# Shaping a nanobody against a putative quinol monooxygenase

The target is a putative quinol monooxygenase from Stackebrandtia, or possibly one domain of it: MVHVTVRARRDRRDEAIAALRRMQESTRRFDAGCLGYAFSVDLDDDCVFRCVETWRDIAALRAHLHADHMREPDAVLEETTTGPAAITVFDATAIDDWRAAVAADLSPIGRAPIPGTVWCRP

The starting nanobody, numbered sequentially along its chain: QVQLQESGGGLVQAGGSLRLSCAASGRTDSIYIMGWFRQAPGTEREFVAAIQTLLLDTYYADSVKGRFTISIDKAKNTVYLQMNSLKPEDTAVYYCAASFSFRDFDKYNYWGQGTQVTVSS

Predicted structure:
């Protein structure tokens, strides 16, 4: 799982949003190992955008980091944001039945997401 | 701003080892690539090794593969270059470099002042 935060320049916000949209569309289309990729705007600061990314495995994330379709939107974001993206990578496993796991000893560490599942599962 | 300070250079006999260090200070939380370059007199600066800090992937020039190892201590914001089986051809000024990019190994935003490595026969 990956968390990304970017801050658009106020005077270049629409250009930044357009680049983020292209990045989201191309990632969903061309990065086969992508299980979830969506940008959201911060409720308190409309120049702050966040992405929570879910990848099948580290190899899929590595392929995305080298993908040619990311070059153009990254170049636009370098000019339209106030600084570099904040990026954090997590090794995380979803808990499918978290209510049952909380009621018992919590033990399901290291489980991969089930293929074909949506990004967020209860 | 990021400042890079190299250390650990010196004179060593062929077949010997050295460990270079590069301490990063300033705005280091957005550094996603750190690398080592070298330049001998009368030559262009050449790539030696790099580490991508998100996945800890490492990259090496063919001339140093199997002899040099790059590593990072994120708690100290310090990258290391362990140089083993040194040859006279490894004699150069070694430069630390850092990038805000996470994918472009040709683009570095910051450079250190360099540390001399001399390998005698």
């Amino acid at each position: 799982m990956v968390h990304v935060t970017v801050r658009a320049r106020r005077d270049r916000r629409d250009e930044a949003i357009a680049a983020l949209r292209r990045m989201q569309e191309s990632t969903r289309r061309f990065d086969a190992g992508c299980l979830g990729y969506a940008f959201s705007v911060d409720l308190d600061d409309d120049c702050v955008f966040r992405c929570v990314e879910t990848w099948r495995d580290i190899a899929a994330l590595r392929a995305h980091l080298h993908a040619d379709h990311m070059r153009e939107p990254d170049a636009v974001l370098e000019e339209t944001t106030t600084g570099p993206a904040a990026i954090t990578v997590f090794d995380a496993t979803a808990i499918d039945d978290w209510r049952a796991a909380v009621a018992a000893d919590l033990s399901p560490i290291g489980r991969a997401p089930i293929p074909g599942t949506v990004w967020c599962r209860p | 701003q990021v400042q890079l300070q190299e250390s650990g250079g010196g004179l060593v006999q062929a077949g010997g080892s050295l460990r270079l260090s590069c301490a990063a200070s300033g705005r280091t939380d957005s550094i996603y690539i750190m690398g080592w370059f070298r330049q001998a007199p009368g030559t262009e600066r050449e790539f030696v090794a790099a580490i991508q800090t998100l996945l800890l992937d490492t990259y090496y020039a063919d001339s140093v593969k199997g002899r040099f190892t790059i590593s990072i201590d994120k708690a100290k914001n310090t990258v290391y270059l362990q140089m083993n089986s040194l040859k006279p051809e490894d004699t150069a000024v070694y430069y630390c470099a850092a990038s805000f990019s996470f994918r472009d190994f040709d683009k570095y935003n910051y450079w250190g002042q360099g540390t001399q490595v001399t390998v005698s026969s």

All structures and binding effects here are computed rather than measured, and may be mistaken.

1. What does Y32D+F100L do to the starting nanobody? Predicted affinity decreases sharply. The binder's Y32, in CDR1, normally hydrogen-bonds to the backbone of target A85 and I87 and rests against I87, while F100, in CDR3, lies on target P84. Both rings give way to shorter side chains, probably leaving gaps, though the candidate cannot be placed reliably.

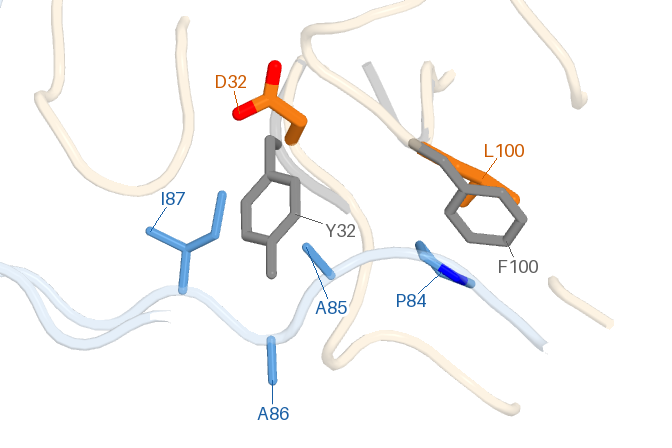
Y32D+F100L overlaid on the earlier pose near target P84, A85 and I87, with old side chains gray, new ones orange and target residues blue. Throughout, dashed lines are the polar contacts of just the one model drawn; the discussion ignores those that don't recur across predictions.

2. How does F100W+F102P+F105L fare in CDR3? It comes out ahead in the prediction and becomes the running best. W100 still covers target P84, P102 keeps the contacts with target L65 and I87, and position 105 loses a faint touch on target H66. A broader ring or a stiffer loop might help, but such similar contacts do not explain the gain.

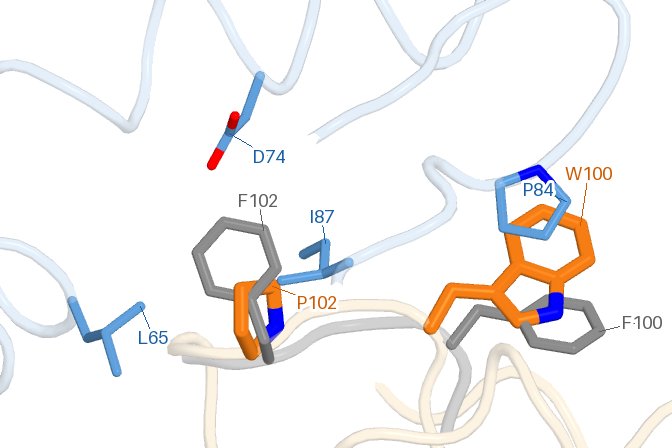
F102P and F100W beside target L65, P84 and I87.

3. What about L54S+D57W+P102R? This candidate falls far behind in the prediction, with no dependable binding mode. In CDR2, it gives up L54's hydrophobic contact with target I87 and V89 and D57's salt bridge to target R62. R102 also brings charge toward greasy target L65 and I87, plausibly a poor match.

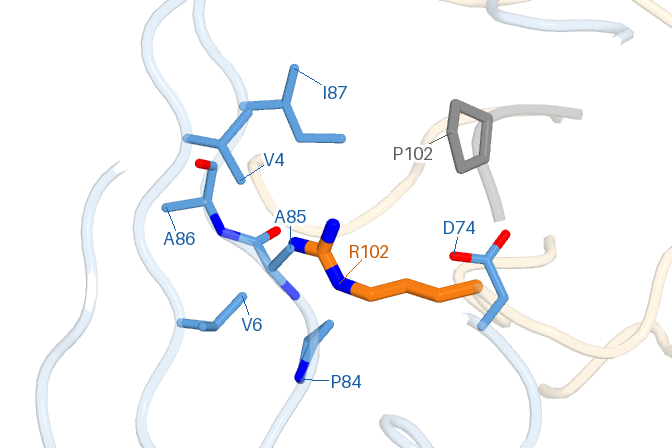
P102R overlaid on the earlier pose near target P84, A85 and I87.

4. Is L54F+L55Q+D104W an improvement? No, it is predicted to be very harmful, and its placement is uncertain. The binder's L55 nestles among target I58, L61, R62 and L65, where polar glutamine probably fits less well. Bulkier rings at 54, beside target I87, and 104, near target R71, could also interfere.

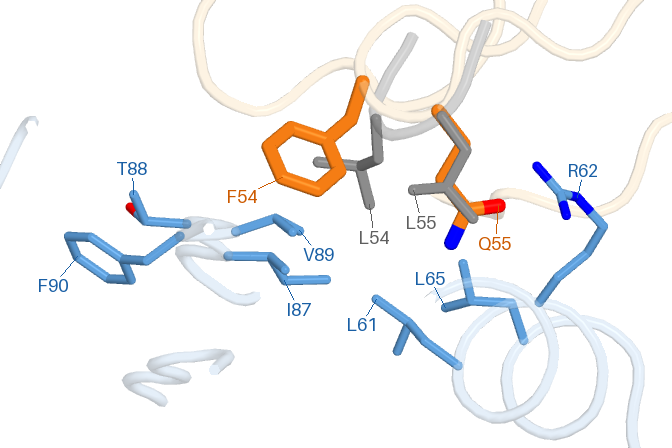
L55Q and L54F overlaid on the earlier pose near target L61, L65, I87 and V89.

5. Where does R103Y+K107R lead? Predicted affinity increases greatly, making this the running best. Y103 gives up arginine's salt bridge to target D74 and hydrogen bond to the L65 backbone, but lies against L65, M70 and D74. Whereas K107 had no lasting contact in the previous best, R107 pairs with target D74 and E78 and leans on A75. Elsewhere, binder W100 reaches E78, S101 hydrogen-bonds to D74, and D104 pairs with target R71. The mutations seem to divide the work, with a ring on the hydrophobic patch and a positive charge by the acids.

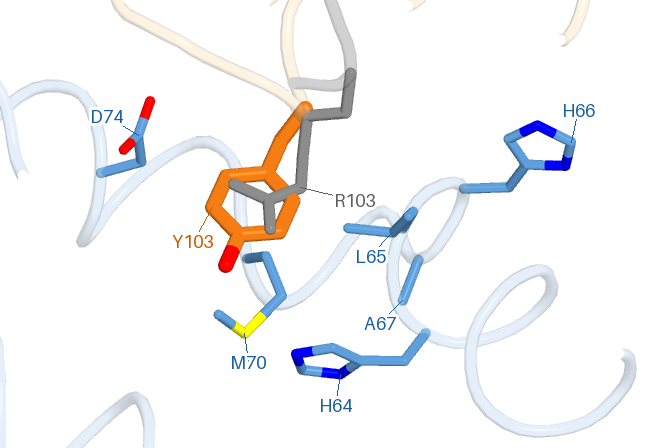
R103Y beside target L65, M70 and D74.

6. What happens with S30D+L55A+Y103R? The prediction puts it far behind and finds no convincing pose. Alanine likely cannot fill L55's place against target L61, R62 and L65, and restoring R103 removes the ring from L65 and M70. D30 adds a charge beside nonpolar target P84.

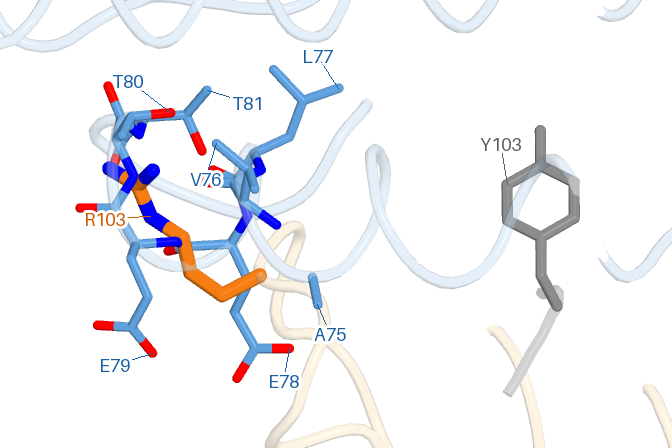
Y103R overlaid on the earlier pose near target A75, L77 and E78.

7. Does Y32F+Y103F+R107S change the picture? Yes, predicted affinity drops steeply and the pose becomes unclear. Both rings remain but lose their hydroxyls, which at 32 probably breaks the bonds to the target backbone. Serine cannot replace R107's salt bridges to target D74 and E78, so the hydroxyls need not be to blame.

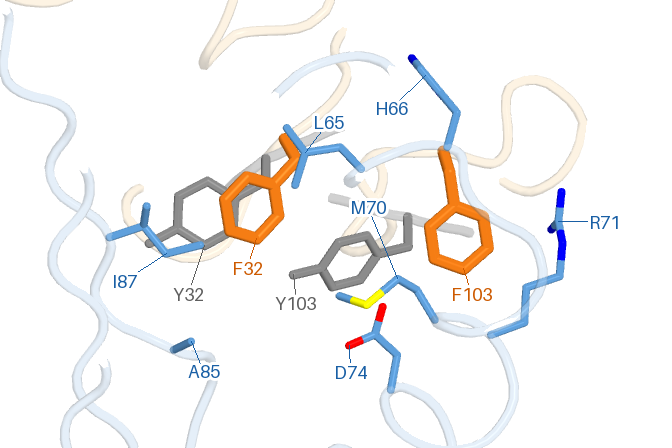
Y103F and Y32F with target L65, M70, D74, A85 and I87.

8. How does Y32N+P102M+Y103I compare? It trails badly in the prediction, without a trustworthy pose. Asparagine can hydrogen-bond but may be too short to reach target A85 and I87. Methionine loosens the loop where P102 meets I87, and isoleucine offers target L65 and M70 less surface than Y103.

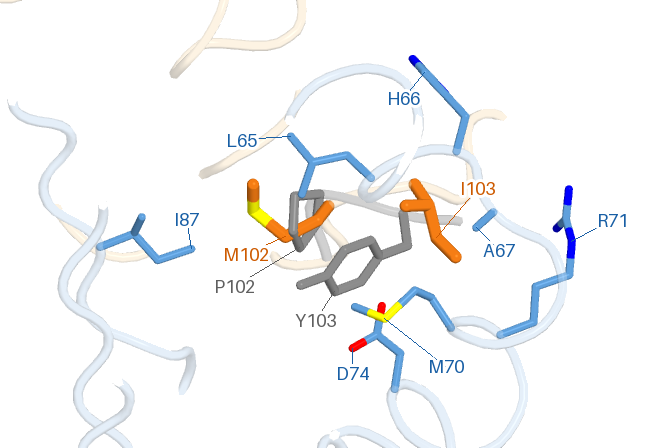
Y103I and P102M near target L65, M70 and I87.

9. And Y32L+D57S+D106E? The combination is predicted to be strongly harmful, leaving the docking unresolved. Leucine's side chain cannot make Y32's hydrogen bonds. Serine removes the charge from D57, which pairs with target R62 and now also hydrogen-bonds to H66. E106 stays acidic but lengthens a side chain already paired with target R71.

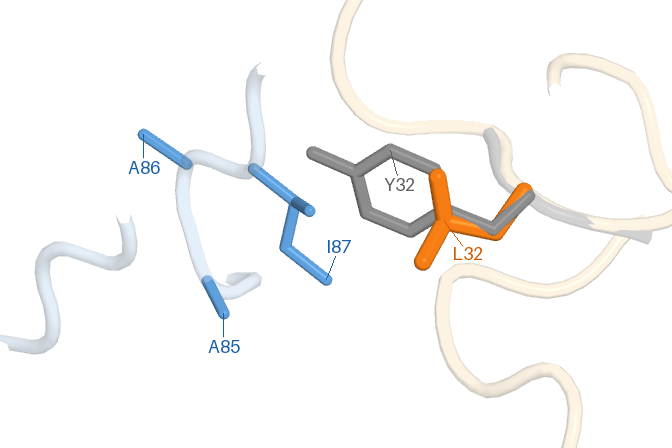
Y32L overlaid on the earlier pose beside target A85, A86 and I87.

10. What comes of D57T+S101R+R107F? Predicted affinity decreases greatly, and no clear arrangement emerges. The charges that pair with target R62, D74 and E78 are removed. R101 could in principle pair with D74, but may be too large for the spot where serine hydrogen-bonds to it.

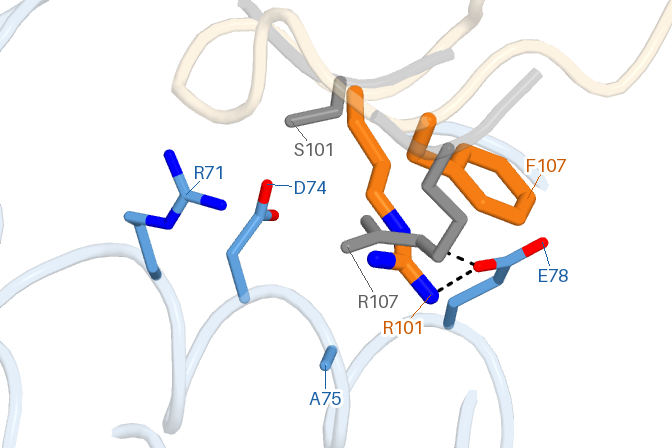
R107F and S101R near target D74, A75 and E78.

11. What is the effect of Y32S+D57Q+P102L? The candidate lands far behind in the prediction, its position uncertain. Serine probably falls short of target A85 and I87, and neutral glutamine cannot form a salt bridge with R62. Leucine suits I87 chemically but lacks proline's rigidity.

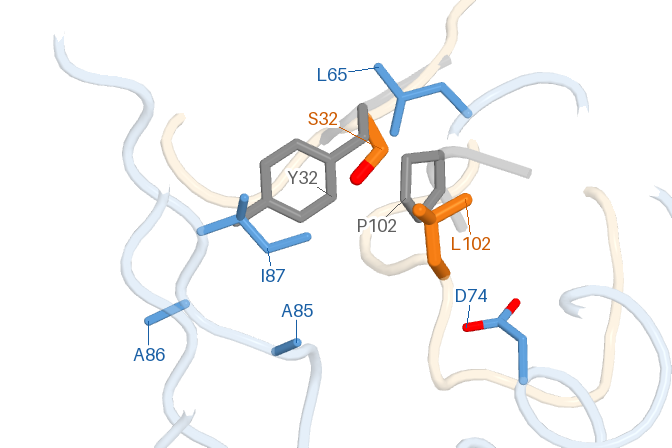
P102L and Y32S overlaid on the earlier pose near target L65, A85 and I87.

12. How does the nanobody respond to Y32F+L55K+S101N? Its predicted affinity falls heavily, with no settled pose. Y32's hydroxyl goes again, and asparagine may disturb S101's bond to target D74. K55 puts a positive charge by target L61, L65 and the like-charged R62, a likely mismatch.

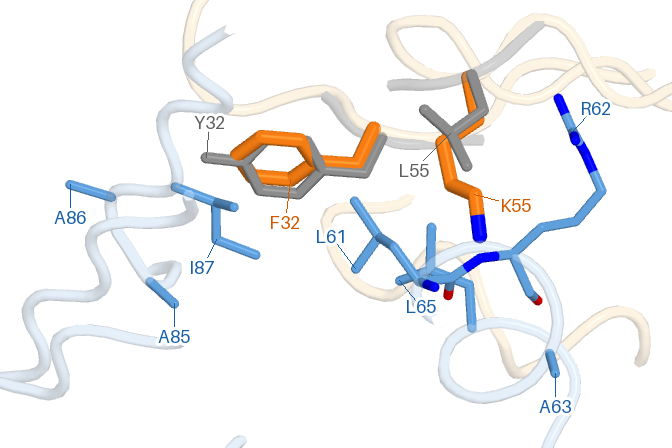
Y32F and L55K overlaid on the earlier pose near target L61, R62, L65 and I87.

13. What does Q52N+L55H+S101Y bring? A large setback in the prediction, and an unreliable pose. The binder's Q52 only grazes target L65, so the other mutations are likelier causes. Histidine is more polar than the leucine facing target L61 and L65, and tyrosine may crowd target D74.

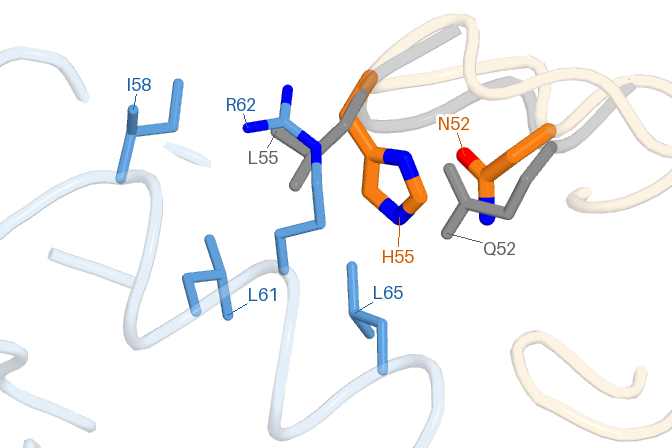
L55H and Q52N overlaid on the earlier pose near target L61, R62 and L65.

14. Does S30N+P102I+Y103I help or hurt? It is predicted to hurt considerably. N30 adds target A85 to its P84 contact, and I102 touches both L65 and I87, but I103 loses L65. Binder L54, L55 and W100 also let go of target I87, L61 and E78, respectively. Small local gains apparently come with a looser fit overall.

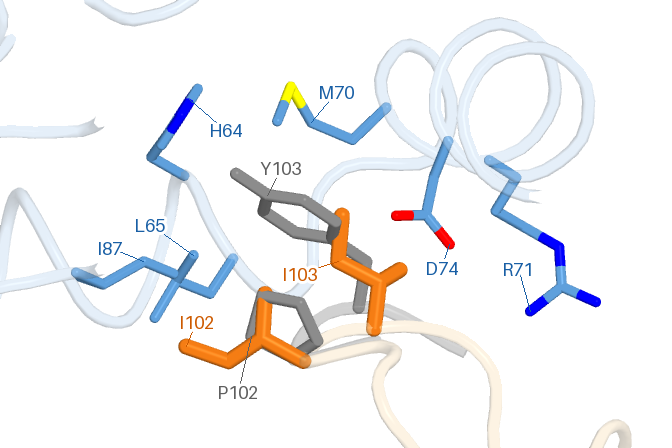
Y103I and P102I beside target L65, M70, D74 and I87.

15. Where does S30D+Y103K stand? Far behind in the prediction, with no credible placement. Lysine might pair with target D74, but binder R107 already does, and the ring over L65 and M70 is lost. Aspartate beside target P84 may contribute too.

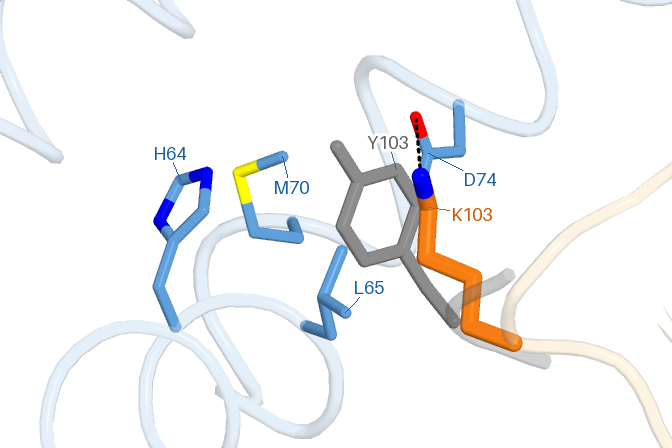
Y103K near target L65, M70 and D74.

16. How about S30D+S101R? Predicted affinity decreases markedly and the pose is doubtful, even with Y103 intact. Charges replace the small serines at target P84 and D74, suggesting that at least one site dislikes added bulk or charge.

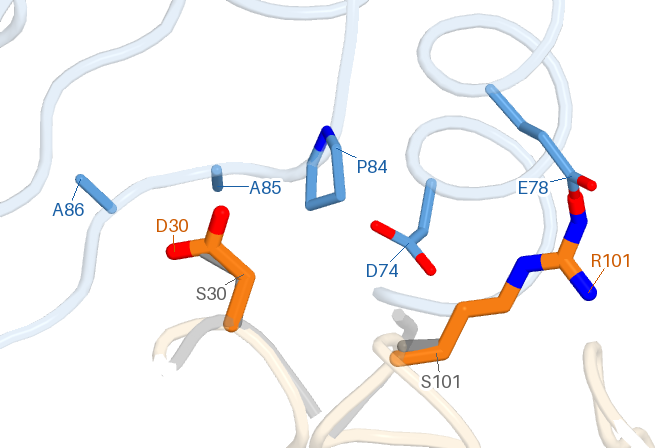
S101R and S30D near target D74, E78 and P84.

17. What follows from W100K+S101Y+Y103L? It is predicted to be very harmful, and no firm pose is found. W100's broad cover of target E78, G83 and P84 goes, as does Y103's ring on L65 and M70. Lysine's possible attraction to E78 seems insufficient, and tyrosine may again crowd D74.

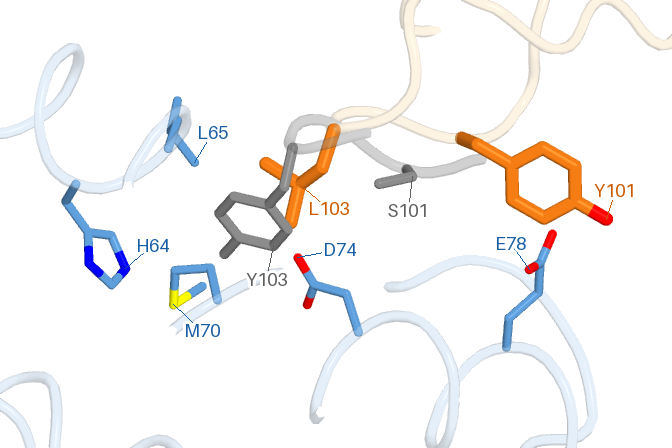
Y103L and S101Y near target L65, M70 and D74.

18. How does D29S+S30G+N109K turn out? It comes out ahead in the prediction and becomes the running best. Position 29 has no lasting target contact before or after, G30 only brushes target P84 and A85, and K109 trades asparagine's hydrogen bond to target E78 for a glancing touch. These contacts do not explain the gain, though a more positive binder may suit the nearby acids.

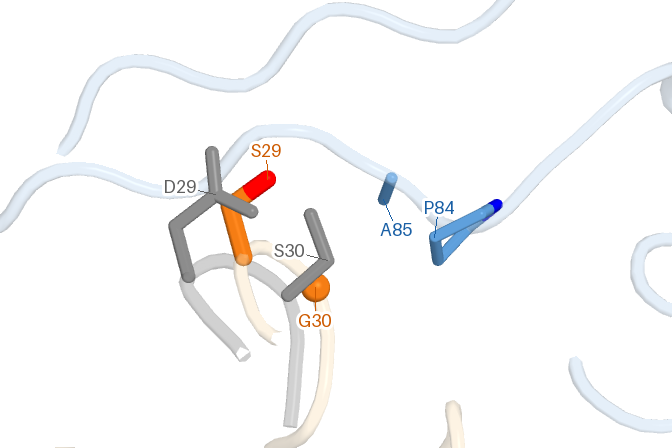
S30G and D29S near target P84 and A85.

The best design overall is candidate 18, which carries F100W+F102P+F105L, R103Y+K107R and D29S+S30G+N109K. It is far ahead of the start in the prediction, with a confidently modelled interface: QVQLQESGGGLVQAGGSLRLSCAASGRTSGIYIMGWFRQAPGTEREFVAAIQTLLLDTYYADSVKGRFTISIDKAKNTVYLQMNSLKPEDTAVYYCAASWSPYDLDRYKYWGQGTQVTVSS

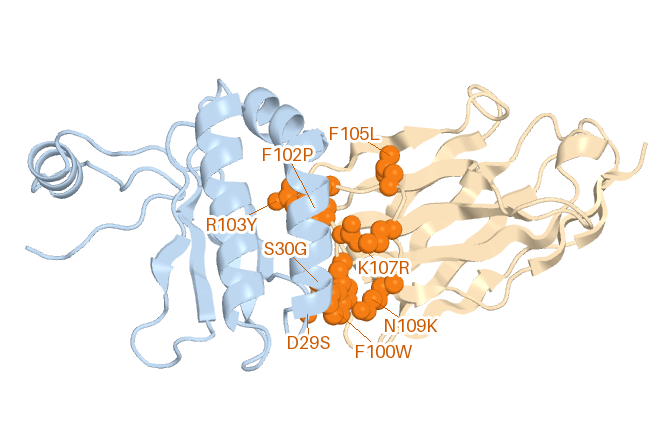
The final complex, with the target pale blue, the binder pale orange and side chains that differ from the start as orange spheres.

What does this target want from a binder? Since mutations always came in groups, the preferences at single positions are inferences.

The predictions favor hydrophobic cover: binder L55 against target I58, L61 and L65, L54 on I87, and compact P102 on L65. They also favor three aromatic side chains, with Y32 hydrogen-bonding to the backbone of target A85 and I87, W100 lying over E78, G83 and P84, and Y103 covering L65 and M70.

Around these, they favor matched charges: binder D57 with target R62, D104 and D106 with R71, and R107 with D74 and E78. Small, polar S101 hydrogen-bonds to D74, and binder Y59 to target H66. Position 30 does well with serine or glycine.

The predictions argue against replacing Y32 or Y103, putting a tiny or polar residue at 55, enlarging S101, placing aspartate at 30, or removing the charges at 57 and 107.